Nanobody design against a GrpB family protein from Priestia

A phenylalanine on a helix of this GrpB family protein from Priestia lies at the centre of the site, with a tyrosine one turn along and a loop just beyond. Every structure and binding effect described here is computed, and none is measured.

Target: MLGLERGLVKLEPYNDKWSKLFDEERELLSSRLKELIIAIEHVGSTSIEGLFAKPIIDIAIGVSSLDVIIKLKEKVKALGYVEVPVSIEGKHVFARYNEKKITHFLHVMIYNQSLWIDQISFRDYLRSDPDAKIEY

Starting nanobody: DVQLVESGGGVVQPGGSLRLSCVASGYTSRFLLMGWYRQAPGKEREKVAHIFIFGFKIYADSAKGRFTISRDESKNTVYLQMNSLRPEDTAAYYCRAVTRGLLISYWGQGTLVTVSS

Here is the predicted structure of the unmutated complex.
């Protein structure tokens, strides 16, 4: 089951369906956002096989510039995403809900800049190091 | 060229403390992670502690509660504070740094820690 009420912390064992649920959202986002996005990646703890995680799909979206984020904002609102305030410059976060439960987060940032590289590098490292997964 | 230089090793009695330092040079960006490994004679190298670019820390079970990893962001330097040392902590301690993006690992040459009565 996907989703977690805002403010609640509950970890679940890795669910094989999380990668499928990510793929479904990726297809929707790709079809609706098209040329606005350079890359879409499954990130966060649900992207790491075997890891206990909040049942929320975190998605990194890479765009070419901050101006693109403004255009993207209107389109993701139409898909049911609501912007969430964050204190990280250059990163915009949106949440999708199903009946008061957050099911997906979009993390929108400029492709291949520091925030993007850090996020992808962290995910890739955790996927490659079984000991790091256990400690995360 | 990236170089990692460890310091702070030495001989200490059981129950004592040491602080290891590792300074990275030749790299203009921040590493994804820096950390410490150790290798006792006849044993495989094992993880001791890692600190990630985000500040997240990972400790091996043998280090929890006794060792603290920290990083000086301005100097590309990582530290390992080792307290309540035991004879089984005797090993060569190696610094490791992993780059962002390509995940290239660099290793220091090691600093020796001996815990003996």
């Amino acid at each position: 089951m996907l989703g977690l009420e805002r403010g609640l912390v509950k970890l679940e064992p890795y669910n094989d369906k999380w990668s499928k649920l990510f793929d479904e959202e990726r297809e929707l986002l790709s079809s609706r956002l098209k040329e606005l996005i350079i890359a879409i990646e499954h990130v966060g703890s649900t992207s790491i096989e075997g890891l206990f995680a909040k049942p929320i799909i975190d998605i990194a979206i890479g765009v070419s510039s901050l101006d693109v984020i403004i255009k993207l904002k209107e389109k993701v609102k139409a898909l049911g995403y609501v912007e969430v305030p964050v204190s990280i410059e250059g990163k915009h976060v949106f949440a999708r809900y199903n009946e008061k439960k957050i099911t997906h987060f979009l993390h929108v940032m400029i492709y291949n800049q520091s925030l993007w590289i850090d996020q992808i590098s962290f995910r890739d490292y955790l996927r490659s190091d079984p000991d790091a997964k256990i400690e995360y | 060229d990236v170089q990692l230089v460890e310091s702070g090793g030495g001989v200490v009695q059981p129950g004592g403390s040491l602080r290891l330092s590792c300074v990275a040079s030749g790299y203009t960006s921040r590493f994804l992670l820096m950390g410490w490994y150790r290798q006792a004679p006849g044993k495989e190298r094992e993880k001791v502690a890692h600190i990630f670019i985000f500040g997240f820390k990972i400790y091996a079970d043998s280090a929890k509660g006794r060792f603290t990893i920290s990083r000086d962001e301005s100097k590309n330097t990582v530290y390992l504070q080792m307290n309540s040392l035991r004879p089984e902590d005797t090993a060569a301690y190696y610094c490791r740094a992993v780059t962002r993006g390509l995940l290239i690992s660099y290793w220091g040459q090691g600093t020796l820690v001996t815990v003996s009565s």

Numbering is sequential along each chain and follows no antibody scheme. The phenylalanine is the target's Phe122, initially covered by the binder's Leu32, Phe52 and Phe54. Its neighbour Tyr125 meets the binder's Leu32, Leu33, Phe52 and Arg96. All mutations are in the binder, and each variant is built on and compared with the best design so far.

1. I53L + Y59T + L103A makes predicted binding much weaker. In CDR2, Ile53 rests against the target's Asp118 and Tyr59 grazes Glu135, while Leu103 in CDR3 lies against Asp124. The variant has no reliable pose. Alanine may be too short to replace the leucine's packing, but the three effects cannot be separated.

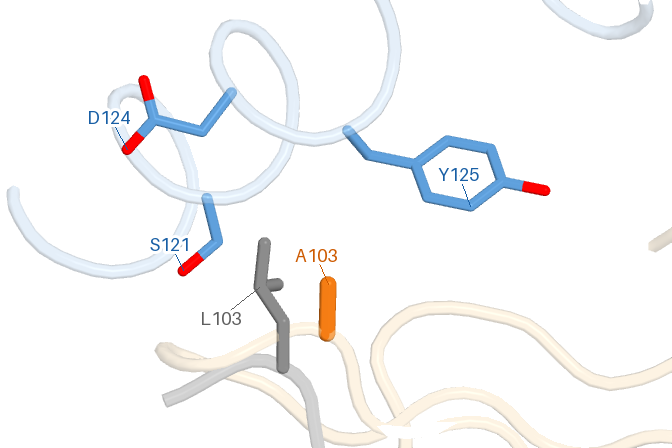
L103A is shown near Ser121, Asp124 and Tyr125, with the old side chain gray, the new one orange and target residues blue. These views use one predicted model apiece and draw its polar contacts as dashes; a bond that most other predictions lack is treated as absent in the text.

2. L33N + F54Y is predicted to be deleterious. Leu33 in CDR1 packs against the target's Tyr125, and Phe54 in CDR2 against Asp118 and Phe122. Both mutations add polar groups beside aromatic rings, which could carry a desolvation cost, though the new pose is too uncertain to confirm this.

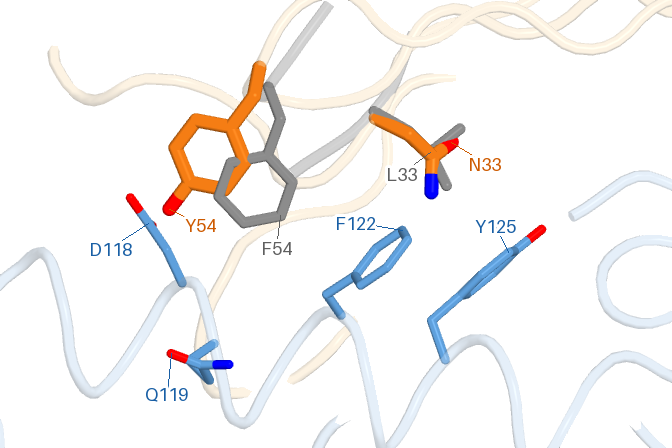
F54Y and L33N are overlaid on the earlier pose, with the target's Asp118, Gln119, Phe122 and Tyr125.

3. With F54Y + I58W + L103F, predicted affinity is much lower, and the binder cannot be placed with confidence. All three side chains grow, including Ile58 in CDR2, which lies against Ala132 and Glu135 of the target loop. Crowding is a plausible cause. Tyr54 has now appeared in two unfavorable variants, but never alone, so the starting design remains the best so far.

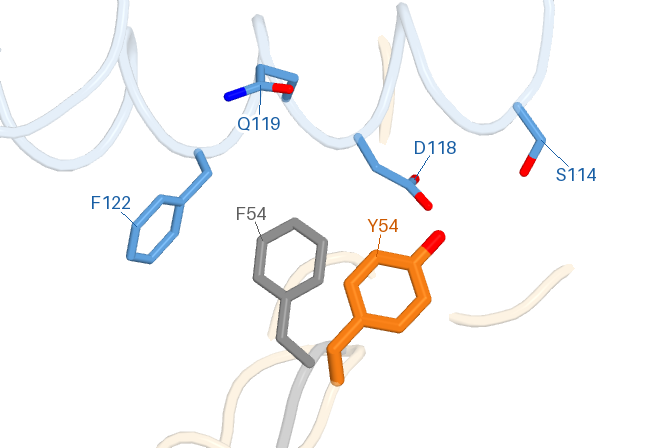
F54Y is overlaid on the earlier pose beside the target's Ser114, Asp118, Gln119 and Phe122.

4. F52Y + K57R + I58E makes predicted binding much stronger. Tyr52 keeps the phenylalanine's contacts with the target's Phe122 and Tyr125 and also reaches Leu126 and Ile134. Glu58 lies along Ala132, Lys133 and Ile134 and hydrogen-bonds to the Lys133 backbone, which isoleucine's side chain cannot do, although its charge comes close to Asp129. Arg57 only brushes Ile134.

Elsewhere, the binder's His50 gains contact with Tyr125 and its Phe56 with Phe122, and a salt bridge from its Asp61 to Lys133 replaces one from its Lys64 to Glu135. A better grip spanning helix and loop probably explains the gain. All three mutations are carried forward.

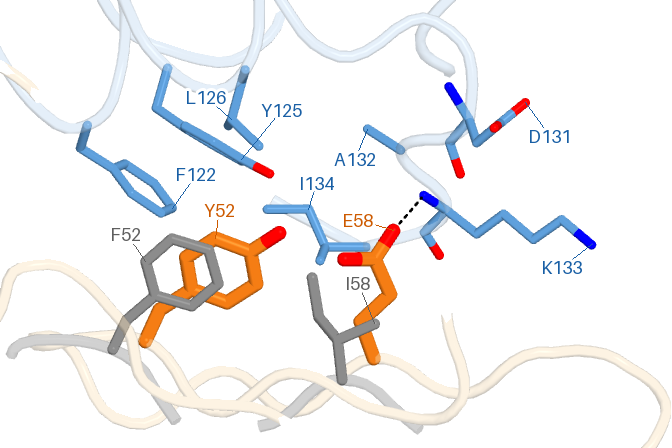
F52Y and I58E are shown with the target's Phe122, Tyr125, Leu126 and Asp131 to Ile134.

5. For Y52L + F56I + E58S, the predicted effect is strongly negative, and no dependable pose emerges. The variant removes the Tyr52 ring, replaces the Phe56 ring that touches the target's Phe122 and Tyr136, and shortens the side chain bonded to the Lys133 backbone. Any of these could loosen CDR2.

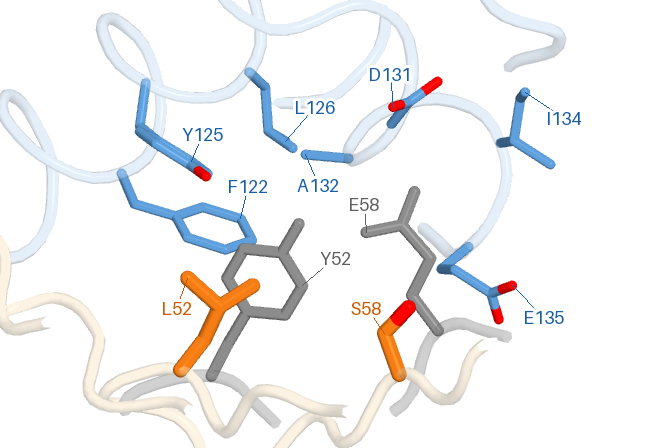
Y52L and E58S are shown with target residues including Phe122, Tyr125, Leu126 and Ile134.

6. L33W + E58L is predicted to be strongly deleterious. Tryptophan puts a far larger group where Leu33 meets the target's Tyr125, and leucine cannot supply Glu58's hydrogen bond to the loop. Crowding and the missing bond are both possible explanations, but the modelled complex is too uncertain to choose between them.

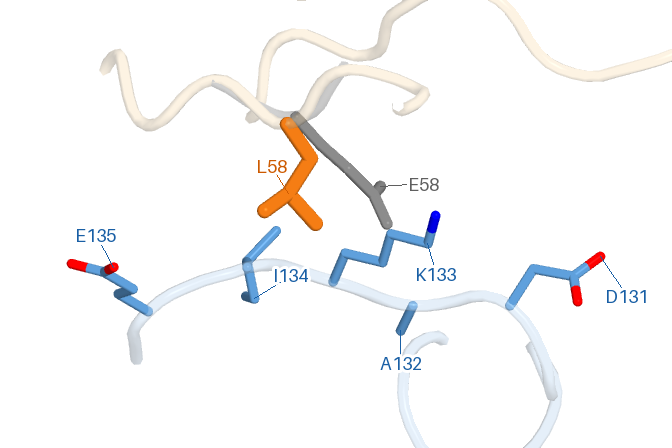
E58L is overlaid on the earlier pose beside the target's Asp131 to Glu135.

7. L32I + I53V + F56I gives higher predicted affinity. In CDR1, Ile32 keeps contact with the target's Ser121 and Phe122 and trades Tyr125 for Asp118. Val53 packs against Asp118 and Phe122, where isoleucine had only skimmed Asp118. Ile56 stays on Phe122 and exchanges Tyr136 for Ile134, while the binder's Asp61 loses its salt bridge.

Compact, beta-branched side chains appear to fit well around Phe122, though none can take sole credit. The result also suggests that F56I was not the main problem in variant 5. This becomes the best design so far.

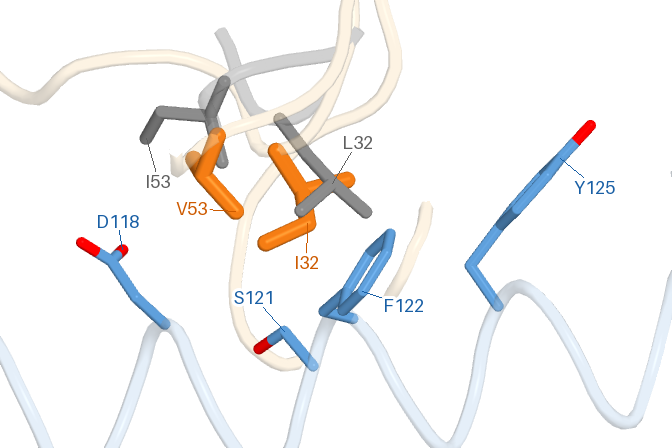
L32I and I53V are shown with the target's Asp118, Ser121, Phe122 and Tyr125.

8. After I32W + Y52T + L103E, predicted binding is much weaker, with no trustworthy pose. Tryptophan may overfill Ile32's place on the helix, and threonine is probably too short to reach all of Tyr52's partners. Leu103 by now packs against the target's Ser121, Asp124 and Tyr125, so glutamate there would bring a negative charge near Asp124.

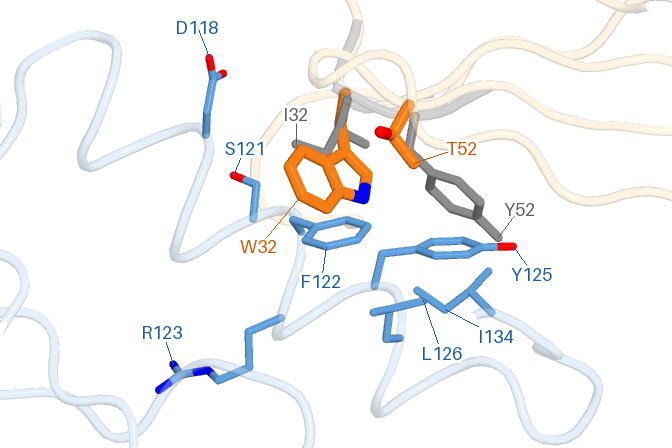
I32W and Y52T are overlaid on the earlier pose, with target residues including Ser121, Phe122, Tyr125 and Ile134.

9. I32A + G101D has a large negative predicted effect. Alanine removes most of the side chain that meets the target's Asp118, Ser121 and Phe122. Gly101 in CDR3 hydrogen-bonds through its backbone to Ser121, a close approach that an aspartate might obstruct on this acidic helix. Both readings are tentative because the binder's position is unresolved.

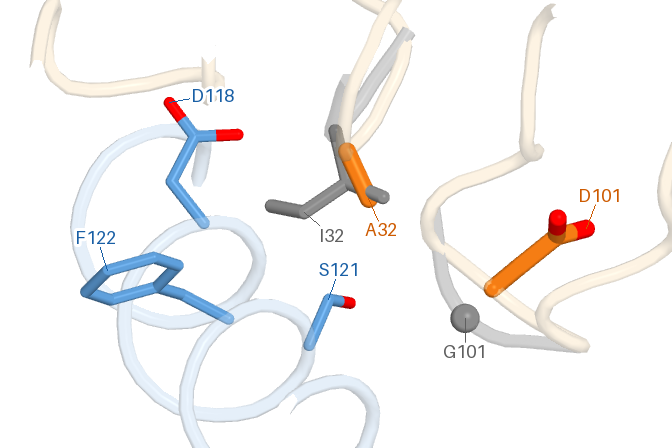
I32A and G101D are overlaid on the earlier pose beside the target's Asp118, Ser121 and Phe122.

10. R100S + L102T is predicted to be beneficial. Arg100 in CDR3 hydrogen-bonds to the target's Ser114, packs against Ile117 and forms a salt bridge with Asp118, whereas Ser100 keeps just a hydrogen bond to Asp118. Position 102 has no steady contact before or after, and the binder's Ile56 gains contact with Tyr136. These contacts do not readily explain the improvement. Both mutations are kept.

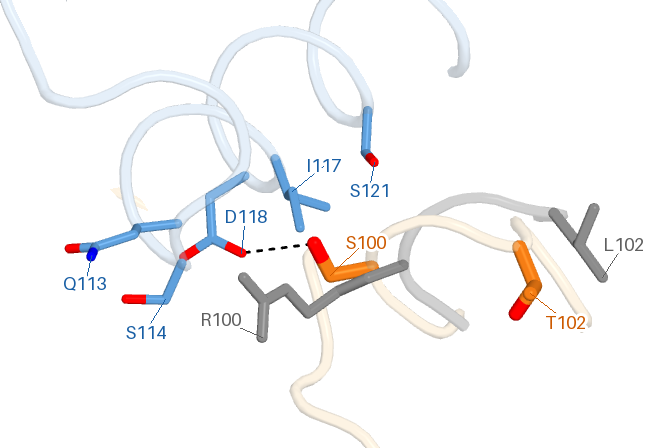
R100S and L102T are shown with the target's Gln113, Ser114, Ile117, Asp118 and Ser121.

11. R30N + R96V lowers predicted affinity. In the best design so far, Arg30 in CDR1 lies against the target's Ser114 and forms a salt bridge with Asp118, which Asn30 reduces to a hydrogen bond. Val96 in CDR3 loses the arginine's hydrogen bond to Tyr125. The binder's Glu58 also gives up packing against Ala132 and Lys133 and sits near the like-charged Asp129. Removing two positive charges probably suits this acidic surface poorly.

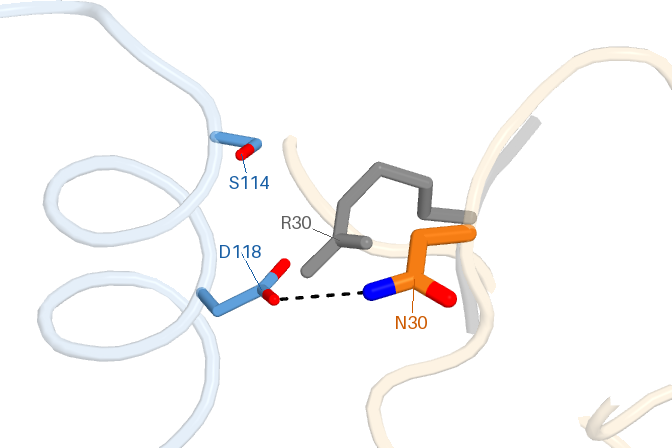
R30N is shown with the target's Ser114 and Asp118.

12. With I32L + E58S, predicted binding is much weaker. Leu32 keeps the isoleucine's current partners, the target's Ser121 and Tyr125, and adds Phe122. Ser58 touches only Glu135, losing the packing along Ala132 to Ile134 and the backbone hydrogen bond. The salt bridge from the binder's framework Lys47 to Asp129 also disappears, as does Val53's contact with Phe122. Since leucine served at position 32 in variant 4, E58S is the likelier cause.

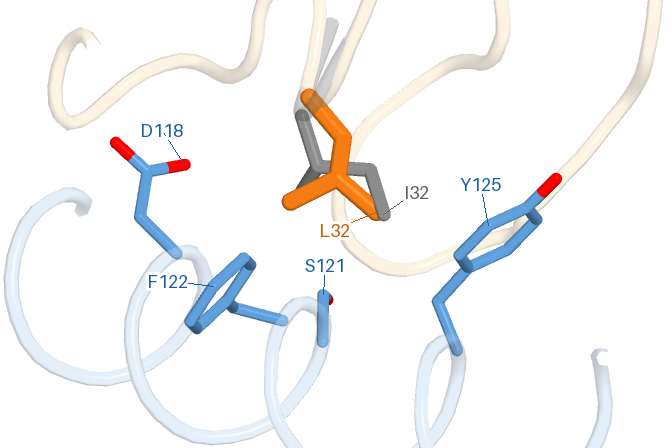
I32L is shown with the target's Asp118, Ser121, Phe122 and Tyr125.

13. The predicted effect of Y52I + E58G + S100R is strongly negative. Ile52 retains the target's Phe122 but loses Tyr125, Leu126 and Ile134, and Gly58 merely grazes Glu135. The binder's Ile56 leaves Ile134, its Ile32 shifts from Tyr125 to Phe122, and its Arg96 replaces Lys47 in pairing with Asp129. Arg100 recovers contacts with Ser114, Ile117 and Asp118, which apparently cannot make up for the losses in CDR2.

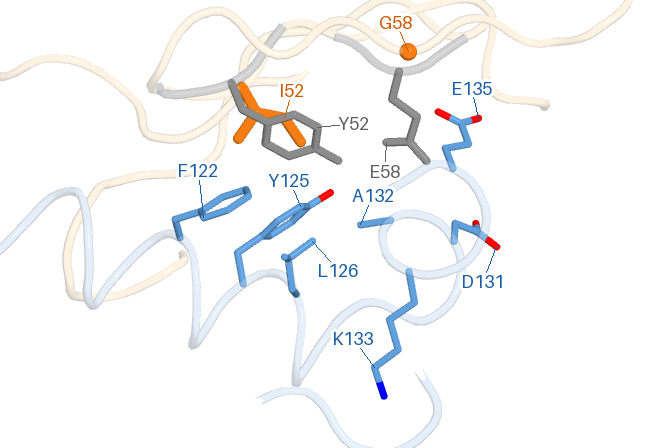
Y52I and E58G are shown with target residues including Phe122, Tyr125, Leu126, Lys133 and Glu135.

14. I32G + S100Y yields much lower predicted affinity and no credible pose. Glycine removes the side chain that meets the target's Ser121 and Tyr125, and may make CDR1 more flexible. Tyrosine puts a rigid ring where serine bonds to Asp118. Size alone is an unlikely explanation at position 100, since the long but flexible arginine fits there.

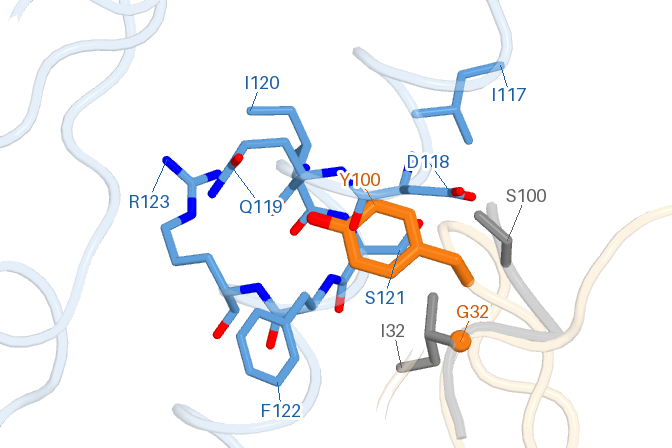
S100Y and I32G are overlaid on the earlier pose beside the target's Ile117 to Arg123.

15. R30Q + Y52E + I56L is predicted to be strongly deleterious. Glutamine lacks Arg30's charge for pairing with the target's Asp118, and leucine reshapes the side chain that meets Phe122, Ile134 and Tyr136. Glutamate puts a charge into Tyr52's largely hydrophobic surroundings, which seems the harshest change, although no pose is firm enough to check.

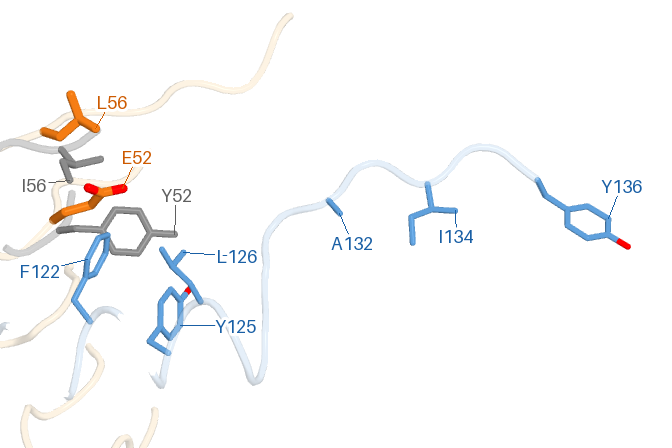
Y52E and I56L are shown with the target's Phe122, Tyr125, Leu126, Ala132, Ile134 and Tyr136.

The best design overall is variant 10, which carries L32I + F52Y + I53V + F56I + K57R + I58E + R100S + L102T. Its interface is modelled with confidence, and its predicted binding is much stronger than that of the starting nanobody.

Final nanobody: DVQLVESGGGVVQPGGSLRLSCVASGYTSRFILMGWYRQAPGKEREKVAHIYVFGIREYADSAKGRFTISRDESKNTVYLQMNSLRPEDTAAYYCRAVTSGTLISYWGQGTLVTVSS

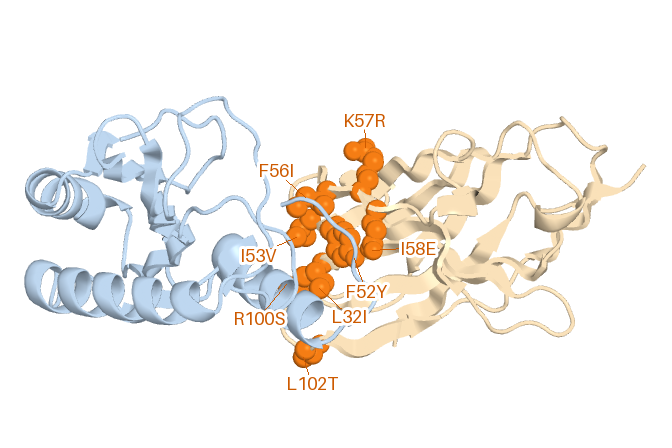
The final complex is shown with the target pale blue, the binder pale orange and side chains that differ from the start as orange spheres.

For this target, the predictions favor a binder that covers Phe122 and Tyr125 while holding the adjacent loop. On the binder, that means tyrosine at 52, spanning helix and loop, and glutamate at 58, bonded to the target's Lys133 backbone. Around them, the favored packing comes from Phe54 and the medium aliphatic side chains of Ile32, Leu33, Val53, Ile56, Val98 and Leu103.

At the edges, the predictions favor the binder's Arg30 and Lys47 opposite the target's Asp118 and Asp129, and Arg96 bonded to Tyr125. Serine suffices at binder position 100, and Gly101 bonds through its backbone to the target's Ser121.

The predictions argue against removing the ring at 52, replacing Glu58 with a small or nonpolar residue, making position 32 tiny or bulky, and adding acids at 101 or 103. Because every variant combines mutations, each single-position preference remains an inference.